# Side-chain swaps in a minibinder against a response regulator receiver domain

The target is a response regulator receiver domain-containing protein from Rhodanobacteraceae.

Target sequence: MAKDNLVLLVEDDADTREVMALLLDAAGYQVLSARDAKAGIRLMDEQPEIDVIVTDVNIGGGQDGISMAEELRRRGSNAAVVVISGDPEASSDRLGPTATFLPKPYDRKALLAAIADARARNARACTVADEGKPPYSGLSH

Starting binder sequence: SEIESEAKRLREVASKMKPSQGVEYLADEFEKKFKKYASEKGGLSEKTLAKLRKEAKVDLADYILSGADLEKLKEILEKYRAILSQ

Predicted structure:
């Protein structure tokens, strides 16, 4: 259970990333941190057992957190997704039904609840066959 | 109140820092309070002091991340005063 609690945290602000990682670690999660979508995708490639992605929408670089999560799903990831946004109304249409949206500002309780909700939704959805492709051929047709 | 005055002081100082620096500053301030109280009450072991600092740091990180609400900082101060006042 605790060993299977791997979380990918994607946040471009180093100070916020450190604080969030501290809170998640204290709750018993093992946290792998990335500053942008490229690093997040690389970590998912290296650690396919990551089952939760927590990402801000705005993570710098050329690809935002929602686009990153969509690409990871196309590559075959079944990880639950939590998306953090300061403008929740602008982003909600892009997420699809299995992602959980966490508006800013949020506290520890809200963060942990969003992760739990995303994992629960994902667990129920994973009883249905996914059209995802083999691991890390990465391309959808 | 004494708790409110201290909370306002700590919040003012921490508000001028980046989030991770503010968390560390506040954790250090709470550790100073733990050490001062311990010296007046016969001491805390280094293990107990480290545990209290770690727990306070998590509470203070939550305070910072959630928007640095004064009432939340007051609650944290009250929590640790209660723990130390047995």
């Amino acid at each position: 259970m605790a060993k299977d609690n791997l979380v990918l945290l994607v946040e471009d602000d180093a100070d916020t990333r450190e604080v969030m990682a501290l809170l998640l670690d204290a709750a018993g999660y093992q946290v792998l941190s990335a500053r942008d979508a490229k690093a997040g995708i690389r970590l998912m490639d290296e650690q396919p057992e990551i089952d939760v992605i927590v990402t801000d929408v705005n993570i710098g670089g050329g690809q935002d957190g929602i686009s990153m999560a969509e690409e990871l799903r196309r590559r075959g990831s079944n990880a639950a997704v939590v998306v953090i946004s300061g403008d929740p109304e602008a982003s909600s249409d892009r997420l699809g039904p299995t992602a959980t949206f966490l508006p800013k500002p949020y506290d520890r309780k809200a963060l942990l609840a969003a992760i739990a909700d995303a994992r629960a939704r994902n667990a129920r959805a994973c009883t249905v066959a996914d059209e995802g492709k083999p691991p890390y051929s990465g391309l959808s047709h | 109140s004494e708790i409110e005055s201290e909370a306002k002081r700590l919040r003012e100082v921490a508000s001028k820092m980046k989030p991770s620096q503010g968390v560390e500053y506040l954790a250090d301030e709470f550790e100073k309070k733990f050490k001062k109280y311990a010296s007046e009450k016969g001491g805390l072991s280094e293990k107990t002091l480290a545990k209290l600092r770690k727990e306070a740091k998590v509470d203070l990180a939550d305070y910072i991340l959630s928007g640095a609400d004064l009432e939340k900082l007051k609650e944290i101060l009250e929590k640790y005063r209660a723990i130390l006042s047995q």

All structures and binding outcomes described here are computed predictions, not measurements.

## Pro19Lys/Lys41His

In the binder's second helix, Pro19 rests against target Asp15, while Lys41 has no lasting target contact. The variant shows better predicted binding than the starting design and becomes the baseline.

Binder Lys19 and Ser20 each gain a backbone hydrogen bond to target Asp15, although binder Lys18 loses touch with it. Unlike proline, lysine has a backbone NH to donate, which may explain the gain, but His41 could also contribute.

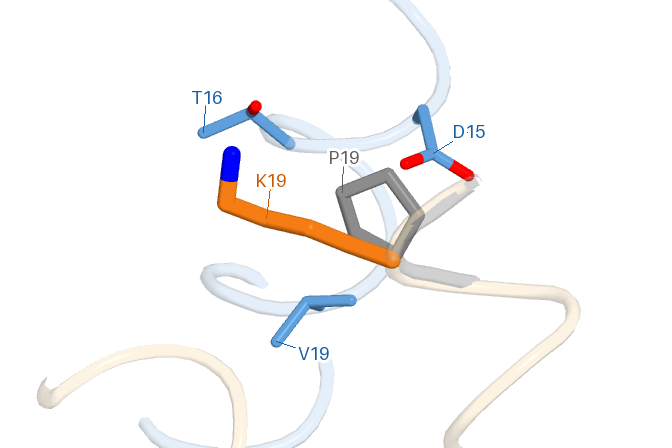
Pro19Lys beside target Asp15, Thr16 and Val19, with the old side chain gray, the new one orange and target residues blue. Each close-up shows one of several predicted models, with close polar atoms joined by dashes; the text goes by what most predictions agree on, which may be fewer bonds.

## Lys18Arg/Ser66Arg

Binder Lys18, in a loop, grazes target Asp15, and Ser66, in the third helix, lies against target Asp107. Predicted binding after these swaps is far worse than that of the baseline, which is retained.

Both arginines keep the old contacts, but binder Lys72 loses its salt bridge to target Asp107, and binder Ala61 leaves target Leu22. The long, positive Arg66 may displace Lys72.

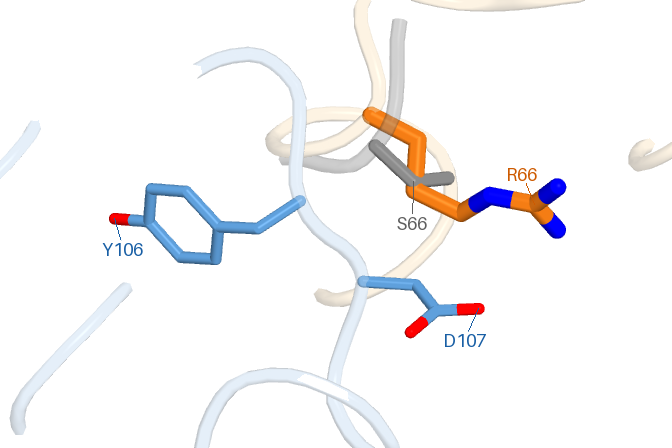
Ser66Arg beside target Tyr106 and Asp107.

## Asp62Phe/Leu65Gln

In the third helix, binder Asp62 hydrogen-bonds to the backbone of target Arg108, close to the like-charged Asp107. Binder Leu65 sits against target Met20, Leu23 and Tyr106. The pair amounts to a large predicted downgrade and is dropped.

Phe62 touches target Leu23, Asp107, Arg108 and Leu111 but cannot form the hydrogen bond. Gln65 hydrogen-bonds to target Tyr106 and leaves Met20, while binder Ser66 and Lys72 lose target Asp107. Removing a polar anchor and placing an amide on a hydrophobic patch may both be costly.

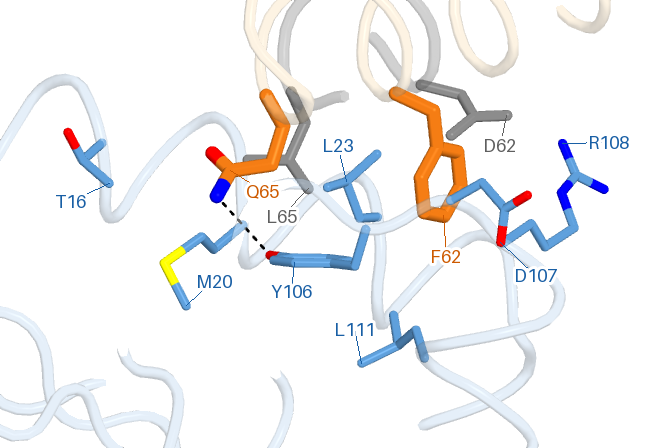
Asp62Phe/Leu65Gln among target Met20, Leu23, Tyr106, Asp107, Arg108 and Leu111.

## Lys19His/Lys72His

Binder Lys19 bonds through its backbone to target Asp15, and Lys72, in the fourth helix, forms a salt bridge with target Asp107. With both swaps applied, binding is predicted to be reduced, so the lysines stay.

His19 keeps the backbone bond, whereas His72 has no stable target contact. Histidine is shorter than lysine and mostly uncharged, so weaker attraction to the target's aspartates is a plausible cause.

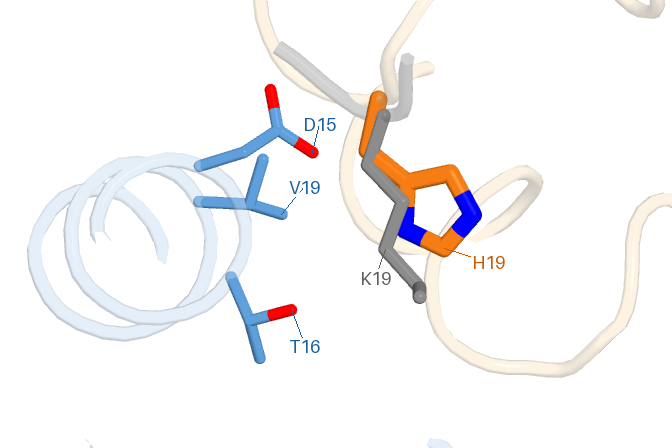
Lys19His beside target Asp15, Thr16 and Val19.

## Lys19Ser/Tyr80Phe

Binder Lys19, bonded to target Asp15, changes along with Tyr80, a fourth-helix residue without steady target contact. The variant shows poorer predicted binding and is set aside.

Ser19 only brushes target Asp15 and Val19, and binder Lys18 settles against that aspartate. The missing backbone bond or positive charge may matter, though an effect of Phe80 within the binder is also possible.

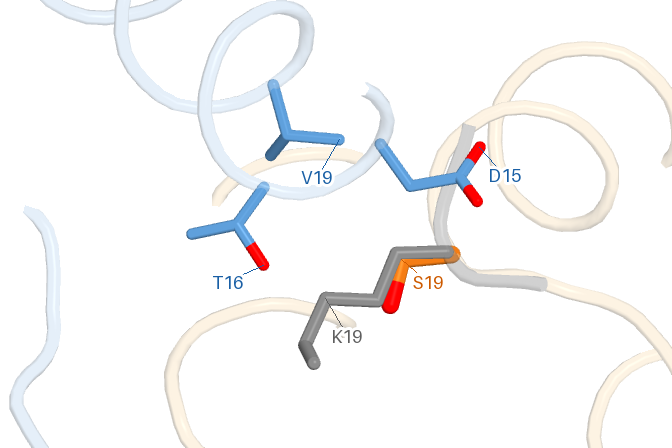
Lys19Ser beside target Asp15, Thr16 and Val19.

## Ser20His/Ala61Tyr

Binder Ser20 hydrogen-bonds to target Asp15 and touches Glu18, while binder Ala61, in the third helix, meets target Leu22 and Leu23. Computed binding after the swaps is far worse than that of the baseline, which stands.

The variant cannot be placed reliably on the target, so its contacts are unknown. These small residues may occupy spaces too tight for rings.

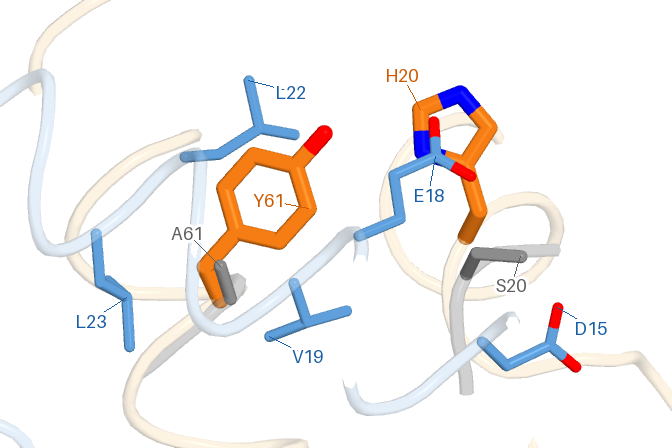
Ser20His/Ala61Tyr with target Asp15, Glu18, Val19, Leu22 and Leu23.

## Val58Ile/Glu78Gln

Binder Val58, in the third helix, touches target Ala26, and Glu78, in the fourth, has no regular target partner. The pair is predicted to be neutral for binding and is not carried forward.

Ile58 still meets target Ala26, suggesting room for a slightly larger branched side chain. Binder Ala61 loses target Leu22 and binder Lys72 loses its salt bridge, so neither contact appears essential.

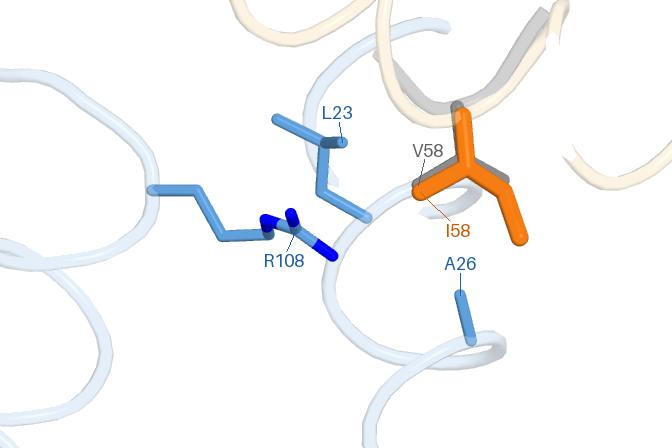
Val58Ile beside target Leu23, Ala26 and Arg108.

## Lys19Ser/Val58Ala

In the baseline, binder Lys19 bonds to target Asp15 and binder Val58 rests on target Ala26. With these swaps applied, modelled binding is greatly reduced, and neither is kept.

Ser19 here keeps the backbone bond and adds another hydrogen bond to target Asp15. Ala58 only skims target Leu22, Leu23, Ala26 and Arg108, and binder Ala61 and Leu65 lose target Leu22 and Met20, respectively. Looser packing around the short alanine is a likely contributor.

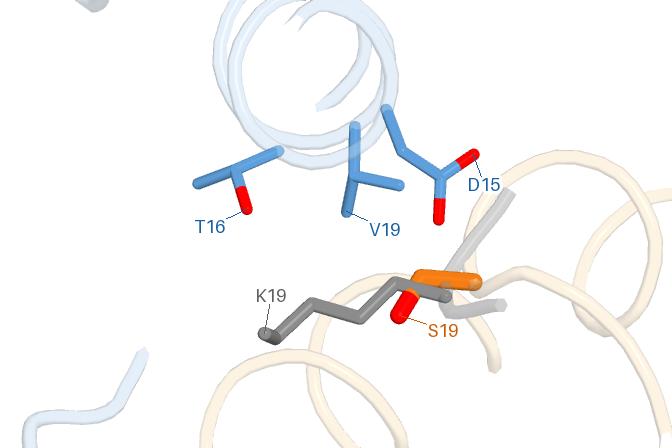
Lys19Ser with target Asp15, Thr16 and Val19.

## Gly22Ala/Leu65Ile

Binder Gly22, in the second helix, has no lasting target contact, while Leu65 touches target Met20, Leu23 and Tyr106. The variant shows better predicted binding and becomes the baseline.

Ile65 contacts target Val19, Leu23 and Tyr106, and binder Val23 now reaches target Val19 too. Binder Lys18 regains target Asp15 as Lys19 loses its backbone bond. Isoleucine may fit the hydrophobic patch better, and Ala22, still without target contact, may stabilize its helix. The two effects cannot be separated.

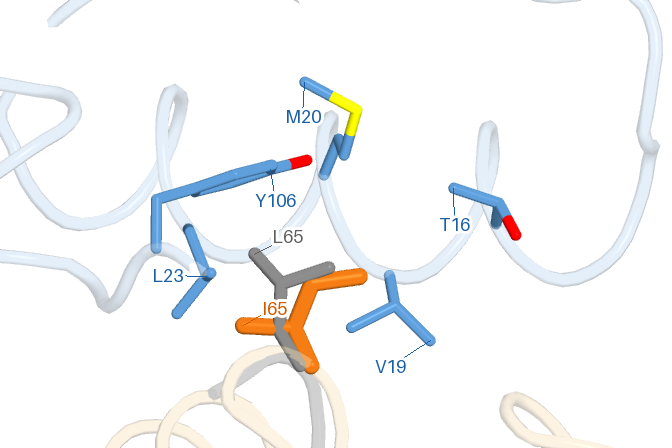
Leu65Ile among target Thr16, Val19, Met20, Leu23 and Tyr106.

## Tyr63Phe/Ile64Phe/Ile65Leu

Of these third-helix binder residues, only Ile65 steadily touches the target, at Val19, Leu23 and Tyr106. Predicted binding after the swaps is far worse than that of the baseline, and they are discarded.

Leu65 keeps target Leu23 and Tyr106, but both it and binder Val23 lack contact with target Val19. Leucine served in earlier baselines, so the neighboring phenylalanines may add to the loss by disturbing the binder's own packing.

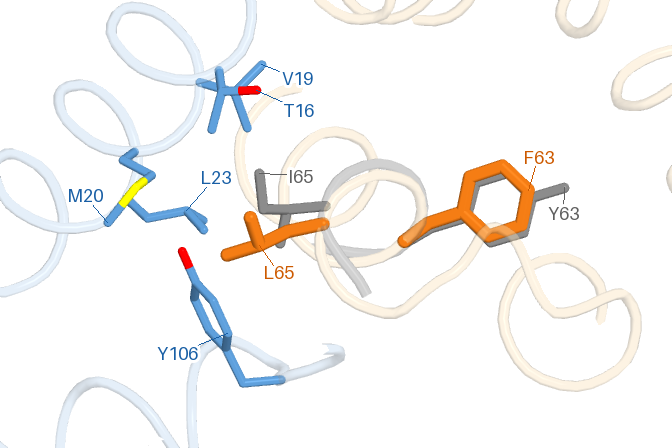
Tyr63Phe/Ile65Leu with target Thr16, Val19, Met20, Leu23 and Tyr106.

## Ser20Pro/Leu60Ala

Binder Ser20 hydrogen-bonds to target Asp15 and lies against it and Glu18. Binder Leu60, in the third helix, has no stable target contact. This counts as a neutral change in predicted binding, and the baseline stays.

Pro20 touches the same residues without the hydrogen bond. Binder Lys19 gains a hydrogen bond to target Thr16, and Ile65 reaches target Asp107. These gains may offset the loss of binder Val58's contact with target Ala26 and binder Asp59's salt bridge to target Arg108.

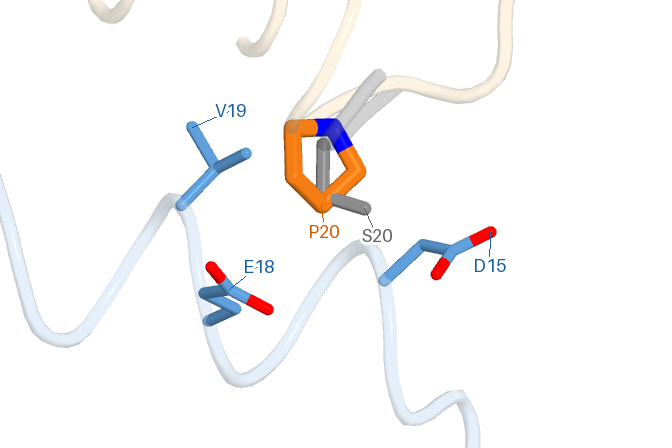
Ser20Pro beside target Asp15, Glu18 and Val19.

## Ser5Ala/Glu12Ser/Ser20Pro

Binder Ser20, which contacts target Asp15 and Glu18, now changes alongside first-helix residues Ser5 and Glu12, which have no steady target partners. With the swaps applied, binding is expected to be maintained, and the baseline is unchanged.

Pro20 touches target Asp15, Glu18 and Val19, while binder Asp59 again loses its salt bridge. Packing by the proline ring may roughly compensate for the lost polar contacts.

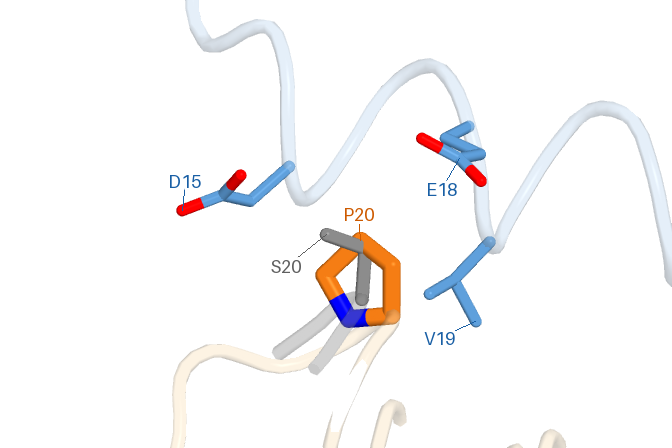
Ser20Pro with target Asp15, Glu18 and Val19.

## Val58Tyr/Asp59Tyr/Ile65Tyr

Binder Val58 touches target Ala26 and Arg108, Asp59 pairs with that arginine, and Ile65 covers target Val19, Leu23 and Tyr106. The variant shows far poorer predicted binding and is dropped.

No dependable bound arrangement emerges. Three tyrosines along one helix may be too bulky to let it lie against the target.

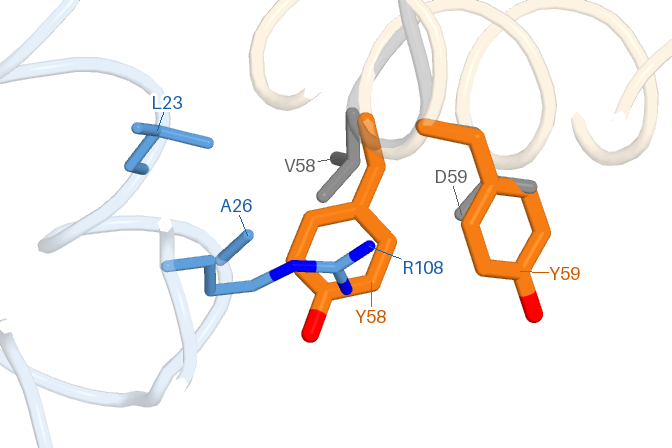
Val58Tyr/Asp59Tyr, overlaid on the earlier design's pose, with target Leu23, Ala26 and Arg108.

## Asp59Pro/Asp62Phe/Ile65Met

Binder Asp59 and Asp62 both form salt bridges with target Arg108, and Asp62 also bonds to its backbone. Binder Ile65 meets target Val19, Leu23 and Tyr106. Modelled binding after the swaps is far worse than that of the baseline, which is retained.

Pro59 makes no lasting contact, and Phe62 lies against target Leu23, Asp107, Arg108 and Leu111. Met65 reaches target Thr16, Val19, Met20 and Leu23 but leaves Tyr106. The added nonpolar contact apparently cannot replace the polar bonds to Arg108, and proline may also distort the helix.

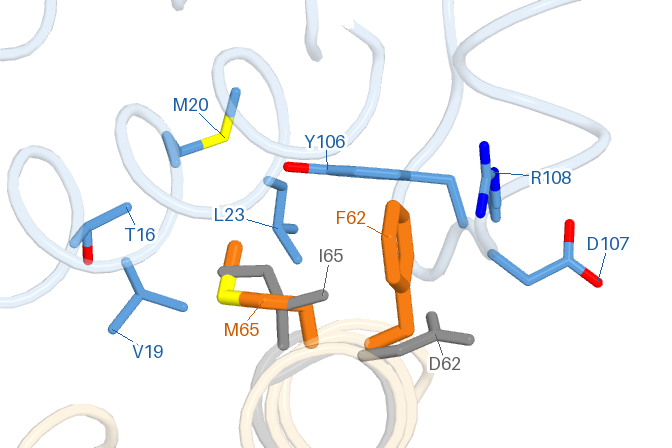
Asp62Phe/Ile65Met among target Thr16, Val19, Met20, Leu23, Tyr106, Asp107 and Arg108.

## Ser20Pro/Thr48Asp/Glu75Lys

Binder Ser20 contacts target Asp15 and Glu18, whereas Thr48 and Glu75, in the binder's third and fourth helices, have no regular target contact. The combination is a predicted upgrade and becomes the baseline.

Pro20 rests on target Asp15, Glu18 and Val19, and neither Asp48 nor Lys75 engages the target. Because Pro20 made the same contacts in a neutral variant, they do not explain the gain. The charge swaps may help indirectly, perhaps by stabilizing the binder.

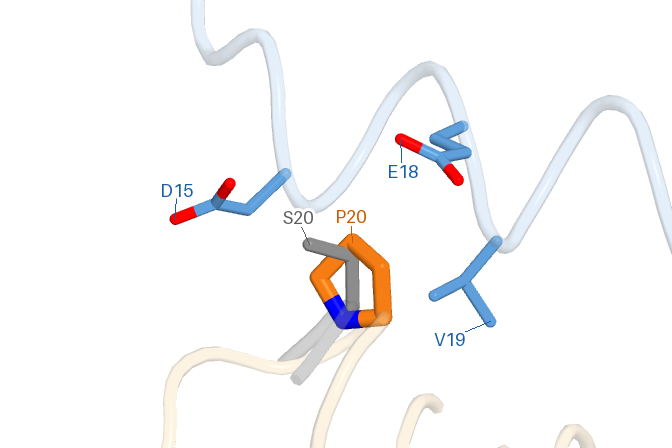
Ser20Pro near target Asp15, Glu18 and Val19.

## Ala61Ser/Ile65His

Binder Ala61 touches target Leu23, and binder Ile65 now contacts target Val19, Met20, Leu23 and Tyr106. With both swaps applied, predicted binding is sharply reduced, and neither is adopted.

Ser61 keeps its contact. His65 holds target Met20 and Leu23 and hydrogen-bonds to Tyr106, but both it and binder Val23 lose target Val19. As with glutamine at position 65, a new hydrogen bond seems insufficient to offset placing polar groups on a hydrophobic surface.

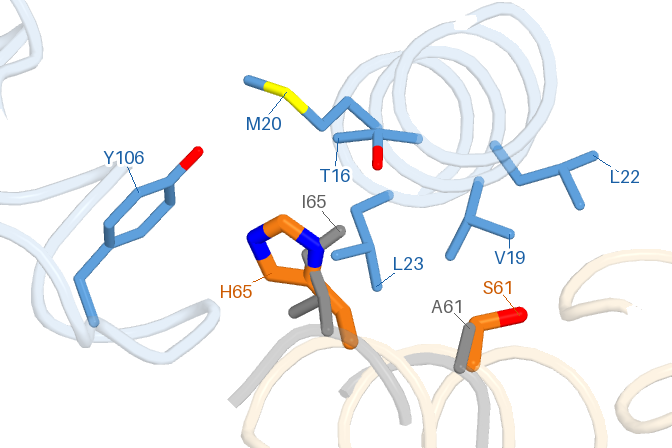
Ala61Ser/Ile65His among target Val19, Met20, Leu22, Leu23 and Tyr106.

## Pro19Lys/Ser20Pro/Gly22Ala/Lys41His/Thr48Asp/Leu65Ile/Glu75Lys

The best design overall carries these seven swaps. It is predicted to bind far better than the starting design, with a confidently modelled interface.

Final binder sequence: SEIESEAKRLREVASKMKKPQAVEYLADEFEKKFKKYASEHGGLSEKDLAKLRKEAKVDLADYIISGADLEKLKKILEKYRAILSQ

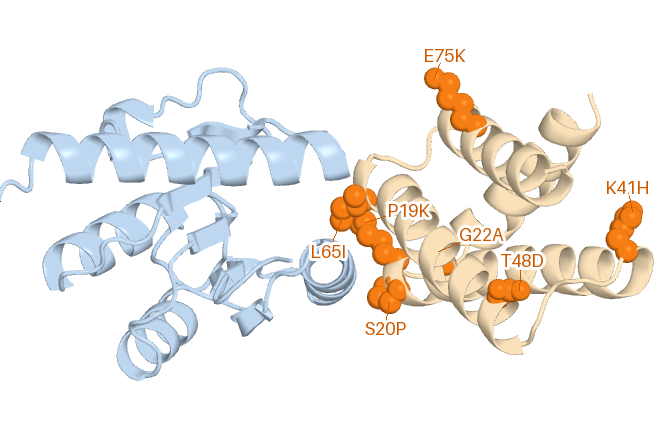
The whole final complex, with the target pale blue, the binder pale orange and side chains that differ from the start as orange spheres.

The predictions favor a binder whose third helix lays compact nonpolar side chains along the target's hydrophobic patch. Binder Ile65 covers target Val19, Met20, Leu23 and Tyr106, a small Ala61 meets target Leu23, and valine or isoleucine at position 58 meets target Ala26. Binder Val23 and Lys57 extend the packing to target Val19 and Leu22, respectively.

At the polar edge, the models favor binder Asp62 for its hydrogen bond to the backbone of target Arg108, with a small Ser66 and a positive Lys72 beside target Asp107. The salt bridges of binder Lys72 and Asp59 can each lapse without a net predicted cost. Near target Asp15, where binder Lys18 also rests, lysine is preferred at binder position 19, followed by proline or serine at 20.

The predictions disfavor variants with aromatic side chains at binder positions 20, 58, 59, 61 or 62, polar ones at 61 or 65, alanine at 58 or arginine at 66. Each of these swaps was made alongside others, so the preferences at individual positions remain inferences.